The target is a ketoreductase (KR) domain-containing protein from Eurotiomycetidae.

Target sequence: MGGTEDGRKSVLITGCSPGGIGNSLAREFHRNGLRVFATARDAKTIEDLASIGVETLSLTVDDEKSVRQCFEDIKGKLGEKGLDYLVNNA

Starting binder sequence: LSEAKIVHIDVPGSIDDDDSPEGKAMMKEFEEEIEKKSAEERVKIARSIQDLINILANSKNPDMQLLIKQLRPMLRYLKKVLRKRGISL

Folding the sequences together gives this model.
């Protein structure tokens, strides 16, 4: 069974608020066929990325509970494949 | 956070100049972090940086071209370190 069609390589990008290089990077990876998880402290600030199909999450990079929750959410979405790239832009 | 393929790359918000104190400091920090890694880890990082450059190379976005400009010296450093250990990428 061909599953989810999610054979794409995946990337998590931190610090994706509009106007920053992280936001531009998220858009670029998305256009190049990667599965993008874009984060900001408050995901509501990056609804522009969500509107084009980028997966968005809230992440406070210096809060261990926030980091664990974010990765658990991503792990749930990726299943056995795991995350391919992490870009720390924050 | 430690998946086997994960590349942790710090991306600055902007780069003023290749020779700027900020650019040189970032490269020095990268070199110090690489020094702590095993040869196997260095190979994985180098391959991941090459992959990122390849993905971004076709981008029309000038910010992506600036990021590539920062990534190329990092990759060159890794290749140099690996060659001293007899490893060619």
């Amino acid at each position: 069974m061909g599953g989810t069609e999610d054979g794409r390589k995946s990337v998590l990008i931190t610090g994706c608020s509009p106007g920053g290089i992280g936001n531009s990077l998220a858009r670029e990876f998305h256009r190049n066929g990667l599965r993008v998880f874009a984060t900001a402290r408050d995901a509501k600030t990056i609804e522009d990325l969500a509107s084009i199909g980028v997966e968005t999450l809230s992440l406070t990079v210096d809060d261990e509970k926030s980091v664990r929750q974010c990765f658990e959410d991503i792990k749930g979405k990726l299943g056995e494949k795991g995350l391919d790239y992490l870009v720390n832009n924050a | 956070l430690s998946e086997a393929k994960i590349v942790h790359i710090d991306v600055p918000g902007s780069i003023d100049d290749d020779d700027s104190p900020e650019g040189k400091a970032m490269m020095k920090e990268f070199e110090e972090e690489i020094e702590k890694k095993s040869a196997e880890e260095r190979v994985k990082i180098a391959r991941s940086i090459q992959d990122l450059i390849n993905i971004l190379a076709n981008s029309k976005n000038p910010d992506m071209q600036l990021l590539i400009k920062q990534l190329r010296p990092m990759l060159r450093y890794l290749k140099k370190v690996l060659r001293k250990r007899g490893i060619s990428l």

All structures and binding outcomes here are computed predictions, not measurements.

## Design 1: Ile6Thr

Ile6Thr, in a binder loop, is predicted to enhance affinity. Isoleucine touches the target's Leu83 and Leu86. Threonine keeps these contacts, adds Tyr85 and hydrogen-bonds to the Leu83 backbone. Its branched shape and hydroxyl probably suit a site that mixes nonpolar side chains with exposed backbone, although contacts also shift elsewhere. This becomes the working design.

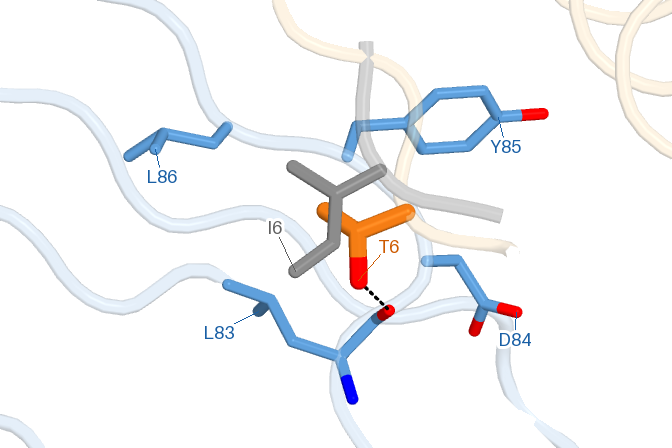
Ile6Thr beside target Leu83, Tyr85 and Leu86, with the old side chain gray, the new one orange and target residues blue. These views use one predicted model apiece and draw its polar contacts as dashes; the text counts only contacts that most of the models share.

## Design 2: Thr6Met

With Thr6Met, predicted affinity falls. Methionine still reaches the target's Leu83 and Leu86 but gives up the hydrogen bond and the Tyr85 contact. Like isoleucine it has no hydroxyl, which suggests that nonpolar contact alone serves less well here. Thr6 stays.

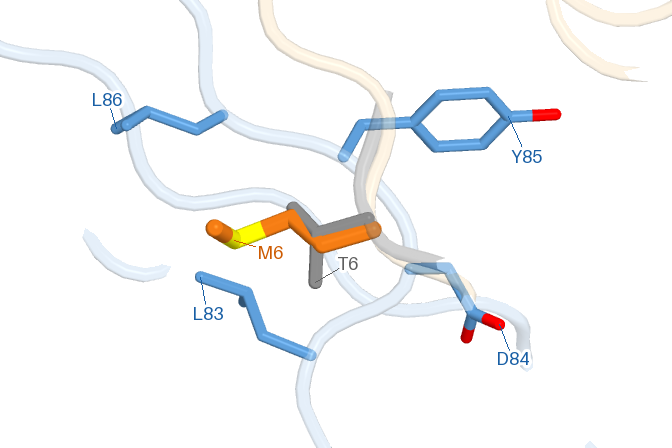
Thr6Met beside target Leu83, Asp84, Tyr85 and Leu86.

## Design 3: Leu1Phe and Leu52Phe

Together, Leu1Phe and Leu52Phe improve on the working design in predicted binding. At the binder's N-terminus, leucine meets only the target's Phe71, whereas phenylalanine also reaches Leu12, Val67 and Leu86. In the binder's second helix, Phe52 keeps leucine's contacts with target Phe29 and Tyr85 and adds Val87. The larger rings plausibly cover more hydrophobic surface, but neither can be credited separately. Both are carried forward.

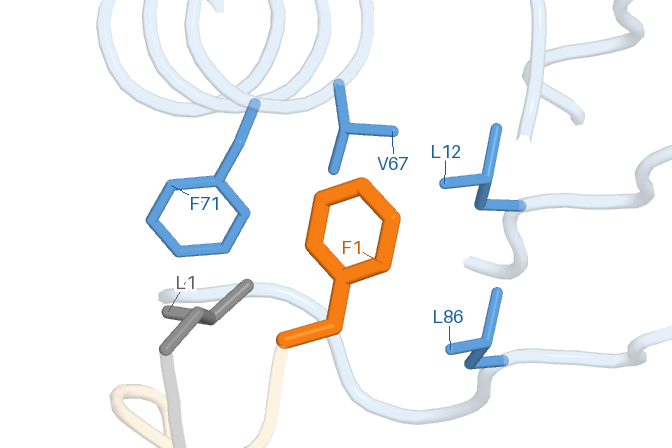
Leu1Phe near target Leu12, Val67, Phe71 and Leu86, with the old binder laid onto the new pose.

## Design 4: His8Gln

The His8Gln variant is expected to associate with the target about as readily as the working design. Position 8 lies in the binder strand that pairs with the target's strand, and both side chains rest against target Leu86. The imidazole ring appears dispensable, but His8 is retained.

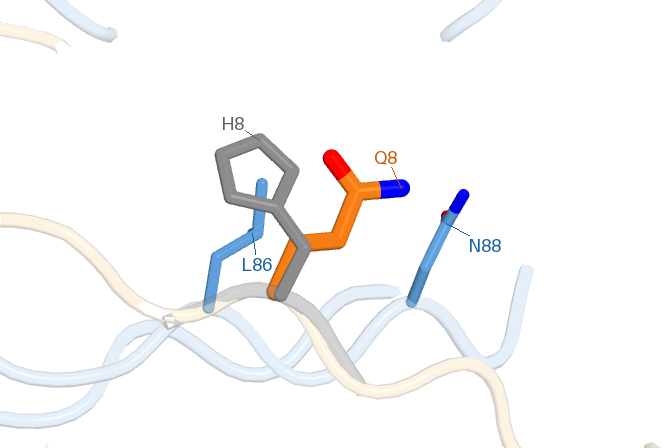
His8Gln beside target Leu86 and Asn88.

## Design 5: Asn61Ser

Asn61Ser is an affinity-neutral change in the model. From a binder loop, asparagine hydrogen-bonds to the target's Ser24, which the shorter serine only grazes. That bond seems to contribute little, perhaps because water can replace it. The working design is unchanged.

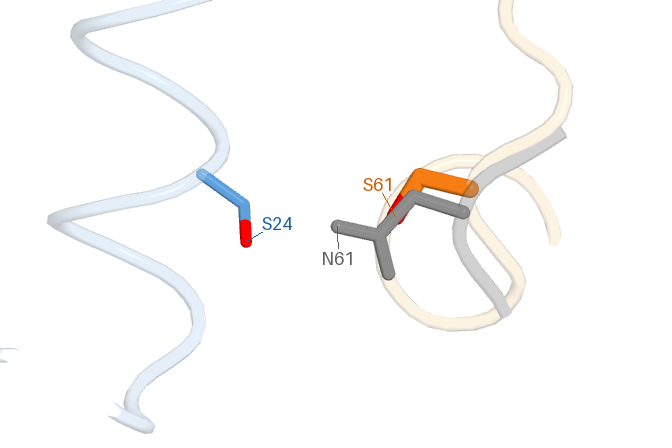
Asn61Ser beside target Ser24.

## Design 6: Leu66Val

With Leu66Val, computed affinity stays about where it was. Neither residue, in the binder's third helix, makes lasting contact with the target. A new contact between binder Glu3 and target Phe71 brings no evident benefit, and Leu66 stays.

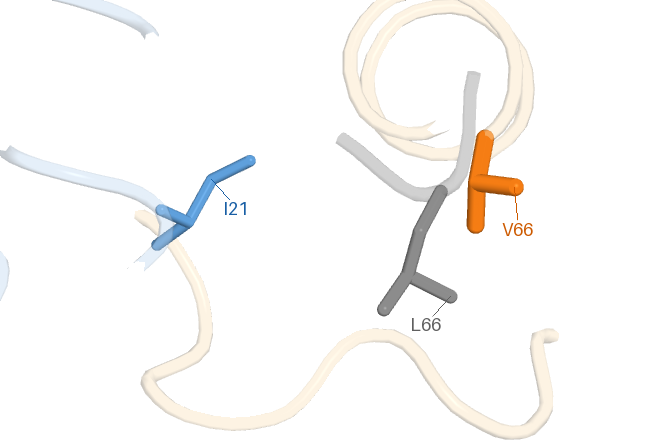
Leu66Val with target Ile21.

## Design 7: Leu56Glu

Leu56Glu is predicted to be a large regression from the working design. Leucine, in the binder's second helix, lies against the target's Leu25, Glu28 and Phe29. With glutamate, the complex cannot be modelled reliably. A likely cause is the cost of burying a carboxylate among hydrophobic groups and next to another acid. Leu56 is kept.

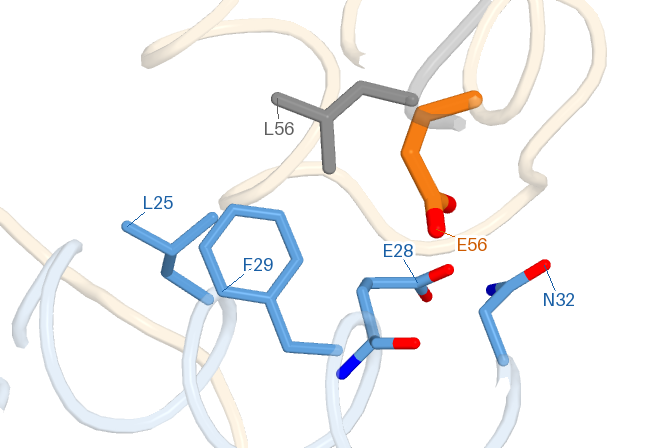
Leu56Glu laid onto the earlier design's pose, near target Leu25, Glu28, Phe29 and Asn32.

## Design 8: Asp51Pro

The Asp51Pro variant is expected to associate far less readily. Both residues only brush the target's Tyr85, so direct contacts do not explain the result. Proline lacks a backbone amide hydrogen and may distort the binder's second helix, which carries Phe52, Ile55 and Leu56. The substitution is discarded.

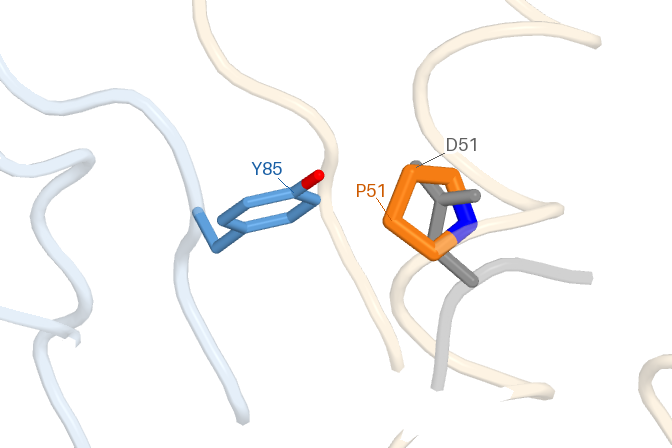
Asp51Pro beside target Tyr85.

## Design 9: Ile55Asn

Ile55Asn sharply reduces predicted affinity. Isoleucine, also in the second helix, sits against the target's Phe29 and Asn32. Asparagine still touches Phe29 and makes a hydrogen bond involving backbone with Asn32. That bond apparently cannot compensate for putting a polar amide against an aromatic ring in place of a hydrocarbon. Ile55 remains.

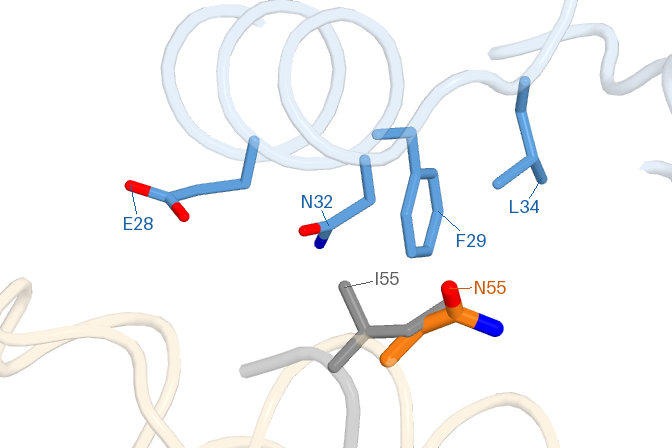
Ile55Asn near target Glu28, Phe29, Asn32 and Leu34.

## Design 10: Asp63Met

With Asp63Met, modelled affinity falls steeply. Both residues touch the target's Ile21 from the binder's third helix. Elsewhere, binder Val11 trades target Val87 for Ile21, and binder Leu56 loses target Glu28. These small shifts do not clearly account for so large a drop. Asp63 is kept.

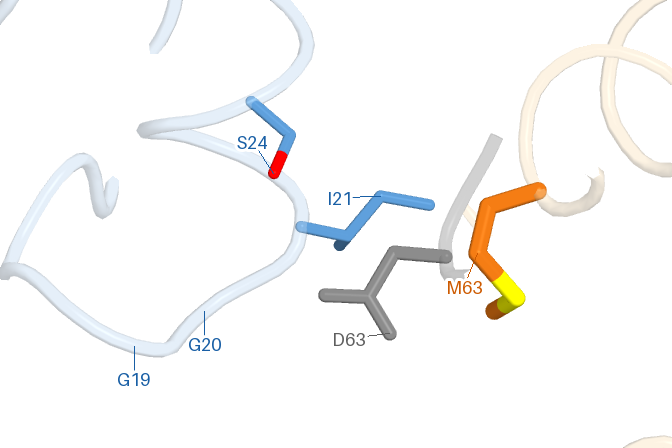
Asp63Met near target Gly19, Gly20, Ile21 and Ser24.

## Design 11: Met64Glu

Met64Glu falls far behind the working design in predicted binding. Methionine reaches from the binder's third helix across the target's Ser24, Leu25 and Glu28, while the glutamate variant yields no dependable bound structure. As at position 56, a negative charge is probably ill suited to covering Leu25 beside Glu28. Met64 stays.

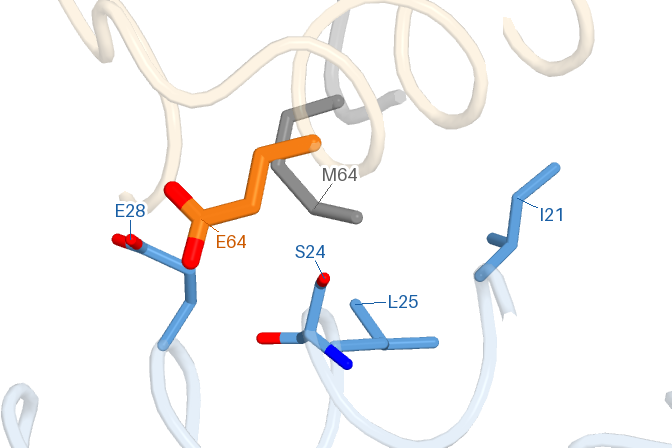
Met64Glu laid onto the earlier design's pose, near target Ile21, Ser24, Leu25 and Glu28.

## Design 12: His8Val

The His8Val variant is predicted to associate about as readily as the working design. Valine touches the target's Leu86 just as histidine and glutamine do. This strand position seems indifferent to polarity, and His8 again remains.

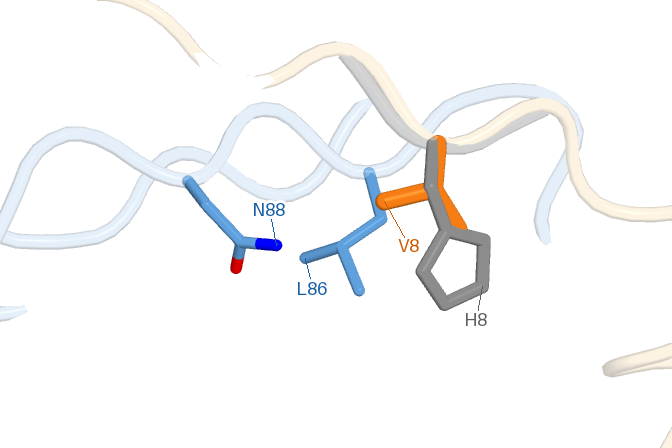
His8Val beside target Leu86 and Asn88.

## Design 13: Ser48Ala

Ser48Ala is computed to be an affinity-enhancing change. Both residues contact the target's Tyr85 from the binder's second helix, and binder Lys5 now also meets target Asp84. Alanine favors helices and offers the tyrosine ring a methyl group with no hydroxyl to desolvate; either property could explain the gain. This becomes the working design.

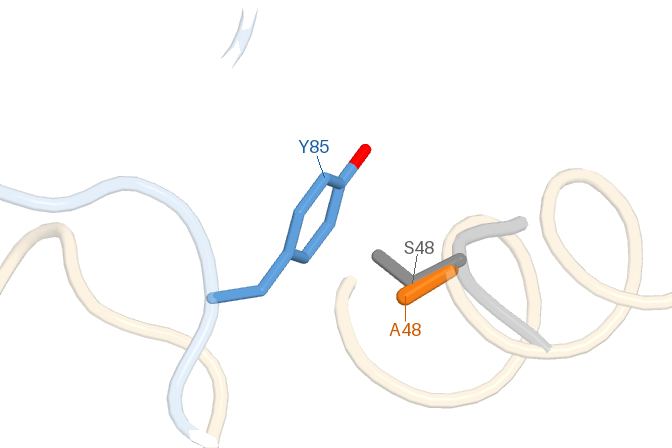
Ser48Ala beside target Tyr85.

## Design 14: Met64Gln

With Met64Gln, predicted affinity drops markedly. Methionine's contacts with the target's Ser24, Leu25 and Glu28 give way to glancing ones with Ile21, Ser24 and Leu25, and binder Asn61 loses its hydrogen bond to Ser24. Because glutamine is uncharged, polarity itself appears unwelcome here. Met64 is retained.

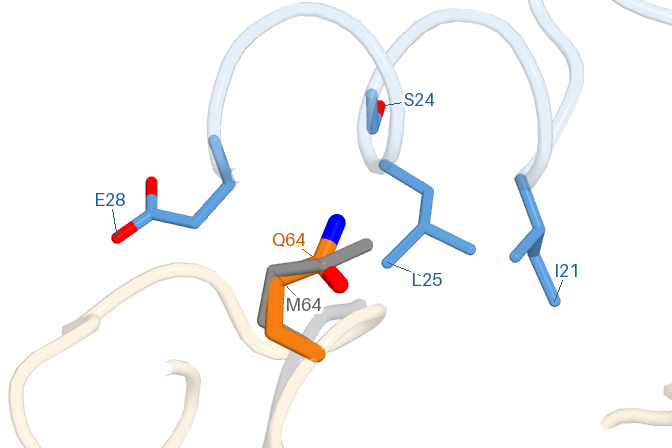
Met64Gln near target Ile21, Ser24, Leu25 and Glu28.

## Design 15: Ser59His

Ser59His is a large predicted regression. Serine, in the loop after the binder's second helix, hydrogen-bonds to the target's Glu28. Histidine keeps this bond and adds one to target Asn32, but binder Asn61 and Lys5 lose their links to target Ser24 and Asp84. The bulkier ring may unsettle the fit, though the contacts leave the cause uncertain. Ser59 stays.

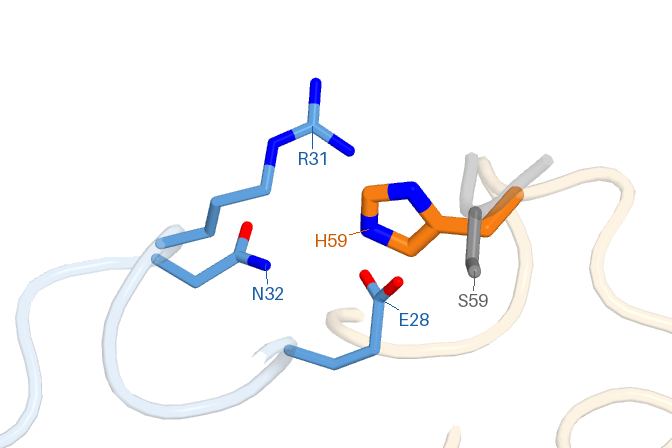
Ser59His near target Glu28, Arg31 and Asn32.

## Design 16: Ala4Pro and Met64Leu

The variant with Ala4Pro and Met64Leu is expected to associate about as readily as the working design. Position 4, in a binder loop, has no persistent target contact with either residue. Leu64 preserves methionine's contacts with target Ser24, Leu25 and Glu28 and adds Ile21. Although leucine is not tested alone, this fits a need for a hydrophobic side chain at 64. Neither substitution is adopted.

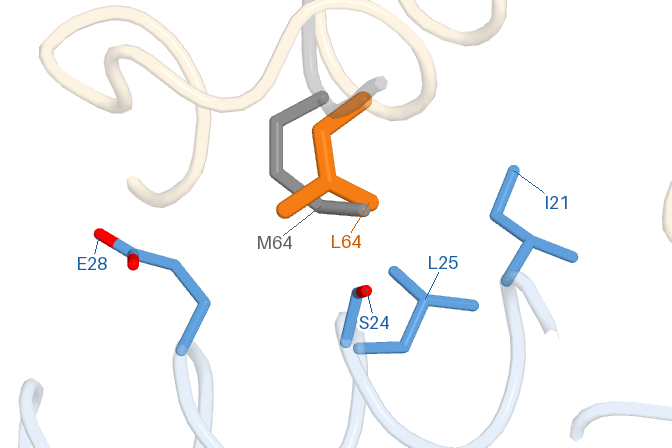
Met64Leu near target Ile21, Ser24, Leu25 and Glu28.

## Design 17: Ile9Leu and Asp63Leu

Ile9Leu with Asp63Leu is affinity-neutral in the prediction. In the binder strand, Leu9 keeps isoleucine's backbone hydrogen bonds to the target's Leu86 and Asn88. Leu63, like aspartate, touches target Ile21. Unless the substitutions offset each other, losing the charge at 63 is tolerable and cannot by itself explain the methionine result. Neither is carried forward.

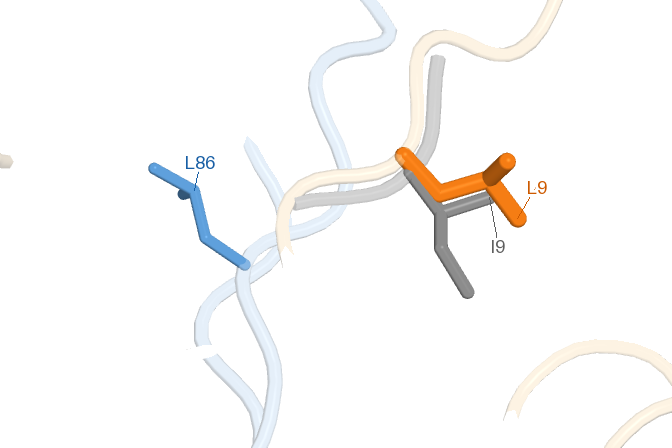
Ile9Leu beside target Leu86.

## Design 18: Asp10Glu

With Asp10Glu, predicted affinity is essentially unchanged. Both acids hydrogen-bond from the binder strand to the target's Asn88. The longer glutamate also lies against that residue, to no apparent advantage, and Asp10 stays.

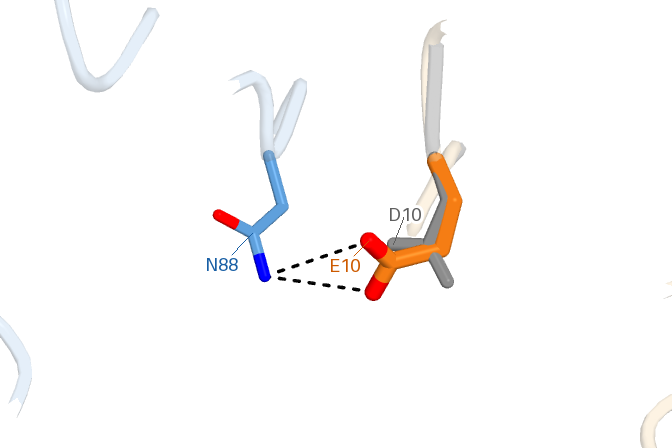
Asp10Glu beside target Asn88.

## The final design and the target's preferences

The best overall is design 13, which carries Leu1Phe, Ile6Thr, Ser48Ala and Leu52Phe. It is predicted to bind far better than the starting binder, through a confidently modelled interface.

Final binder sequence: FSEAKTVHIDVPGSIDDDDSPEGKAMMKEFEEEIEKKSAEERVKIARAIQDFINILANSKNPDMQLLIKQLRPMLRYLKKVLRKRGISL

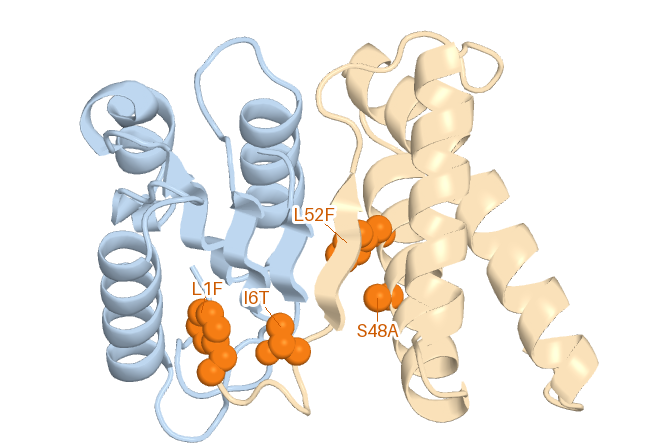
The final complex, with the target pale blue, the binder pale orange and side chains that differ from the start shown as orange spheres.

The predictions favor a binder that pairs with the target's strand while covering the hydrophobic face of a target helix. Binder Val7, Ile9 and Val11 make backbone hydrogen bonds along target Asp84 to Asn88, and the intervening positions 8 and 10 accept the alternatives tried. Threonine is preferred at 6, where it can bond to the target's Leu83 backbone, and alanine at 48, against target Tyr85. Phenylalanines at 1 and 52, facing target Phe71 and Phe29 respectively, are favored as a pair.

Around the target's Leu25 and Phe29, the predictions call for hydrophobic side chains: isoleucine at binder position 55, leucine at 56, and methionine or probably leucine at 64. Small, polar Ser59 suits target Glu28. They disfavor polar or acidic replacements at 55, 56 and 64, proline at 51, histidine at 59, and methionine at 6 or 63. An added hydrogen bond is not expected to make up for poorer hydrophobic cover.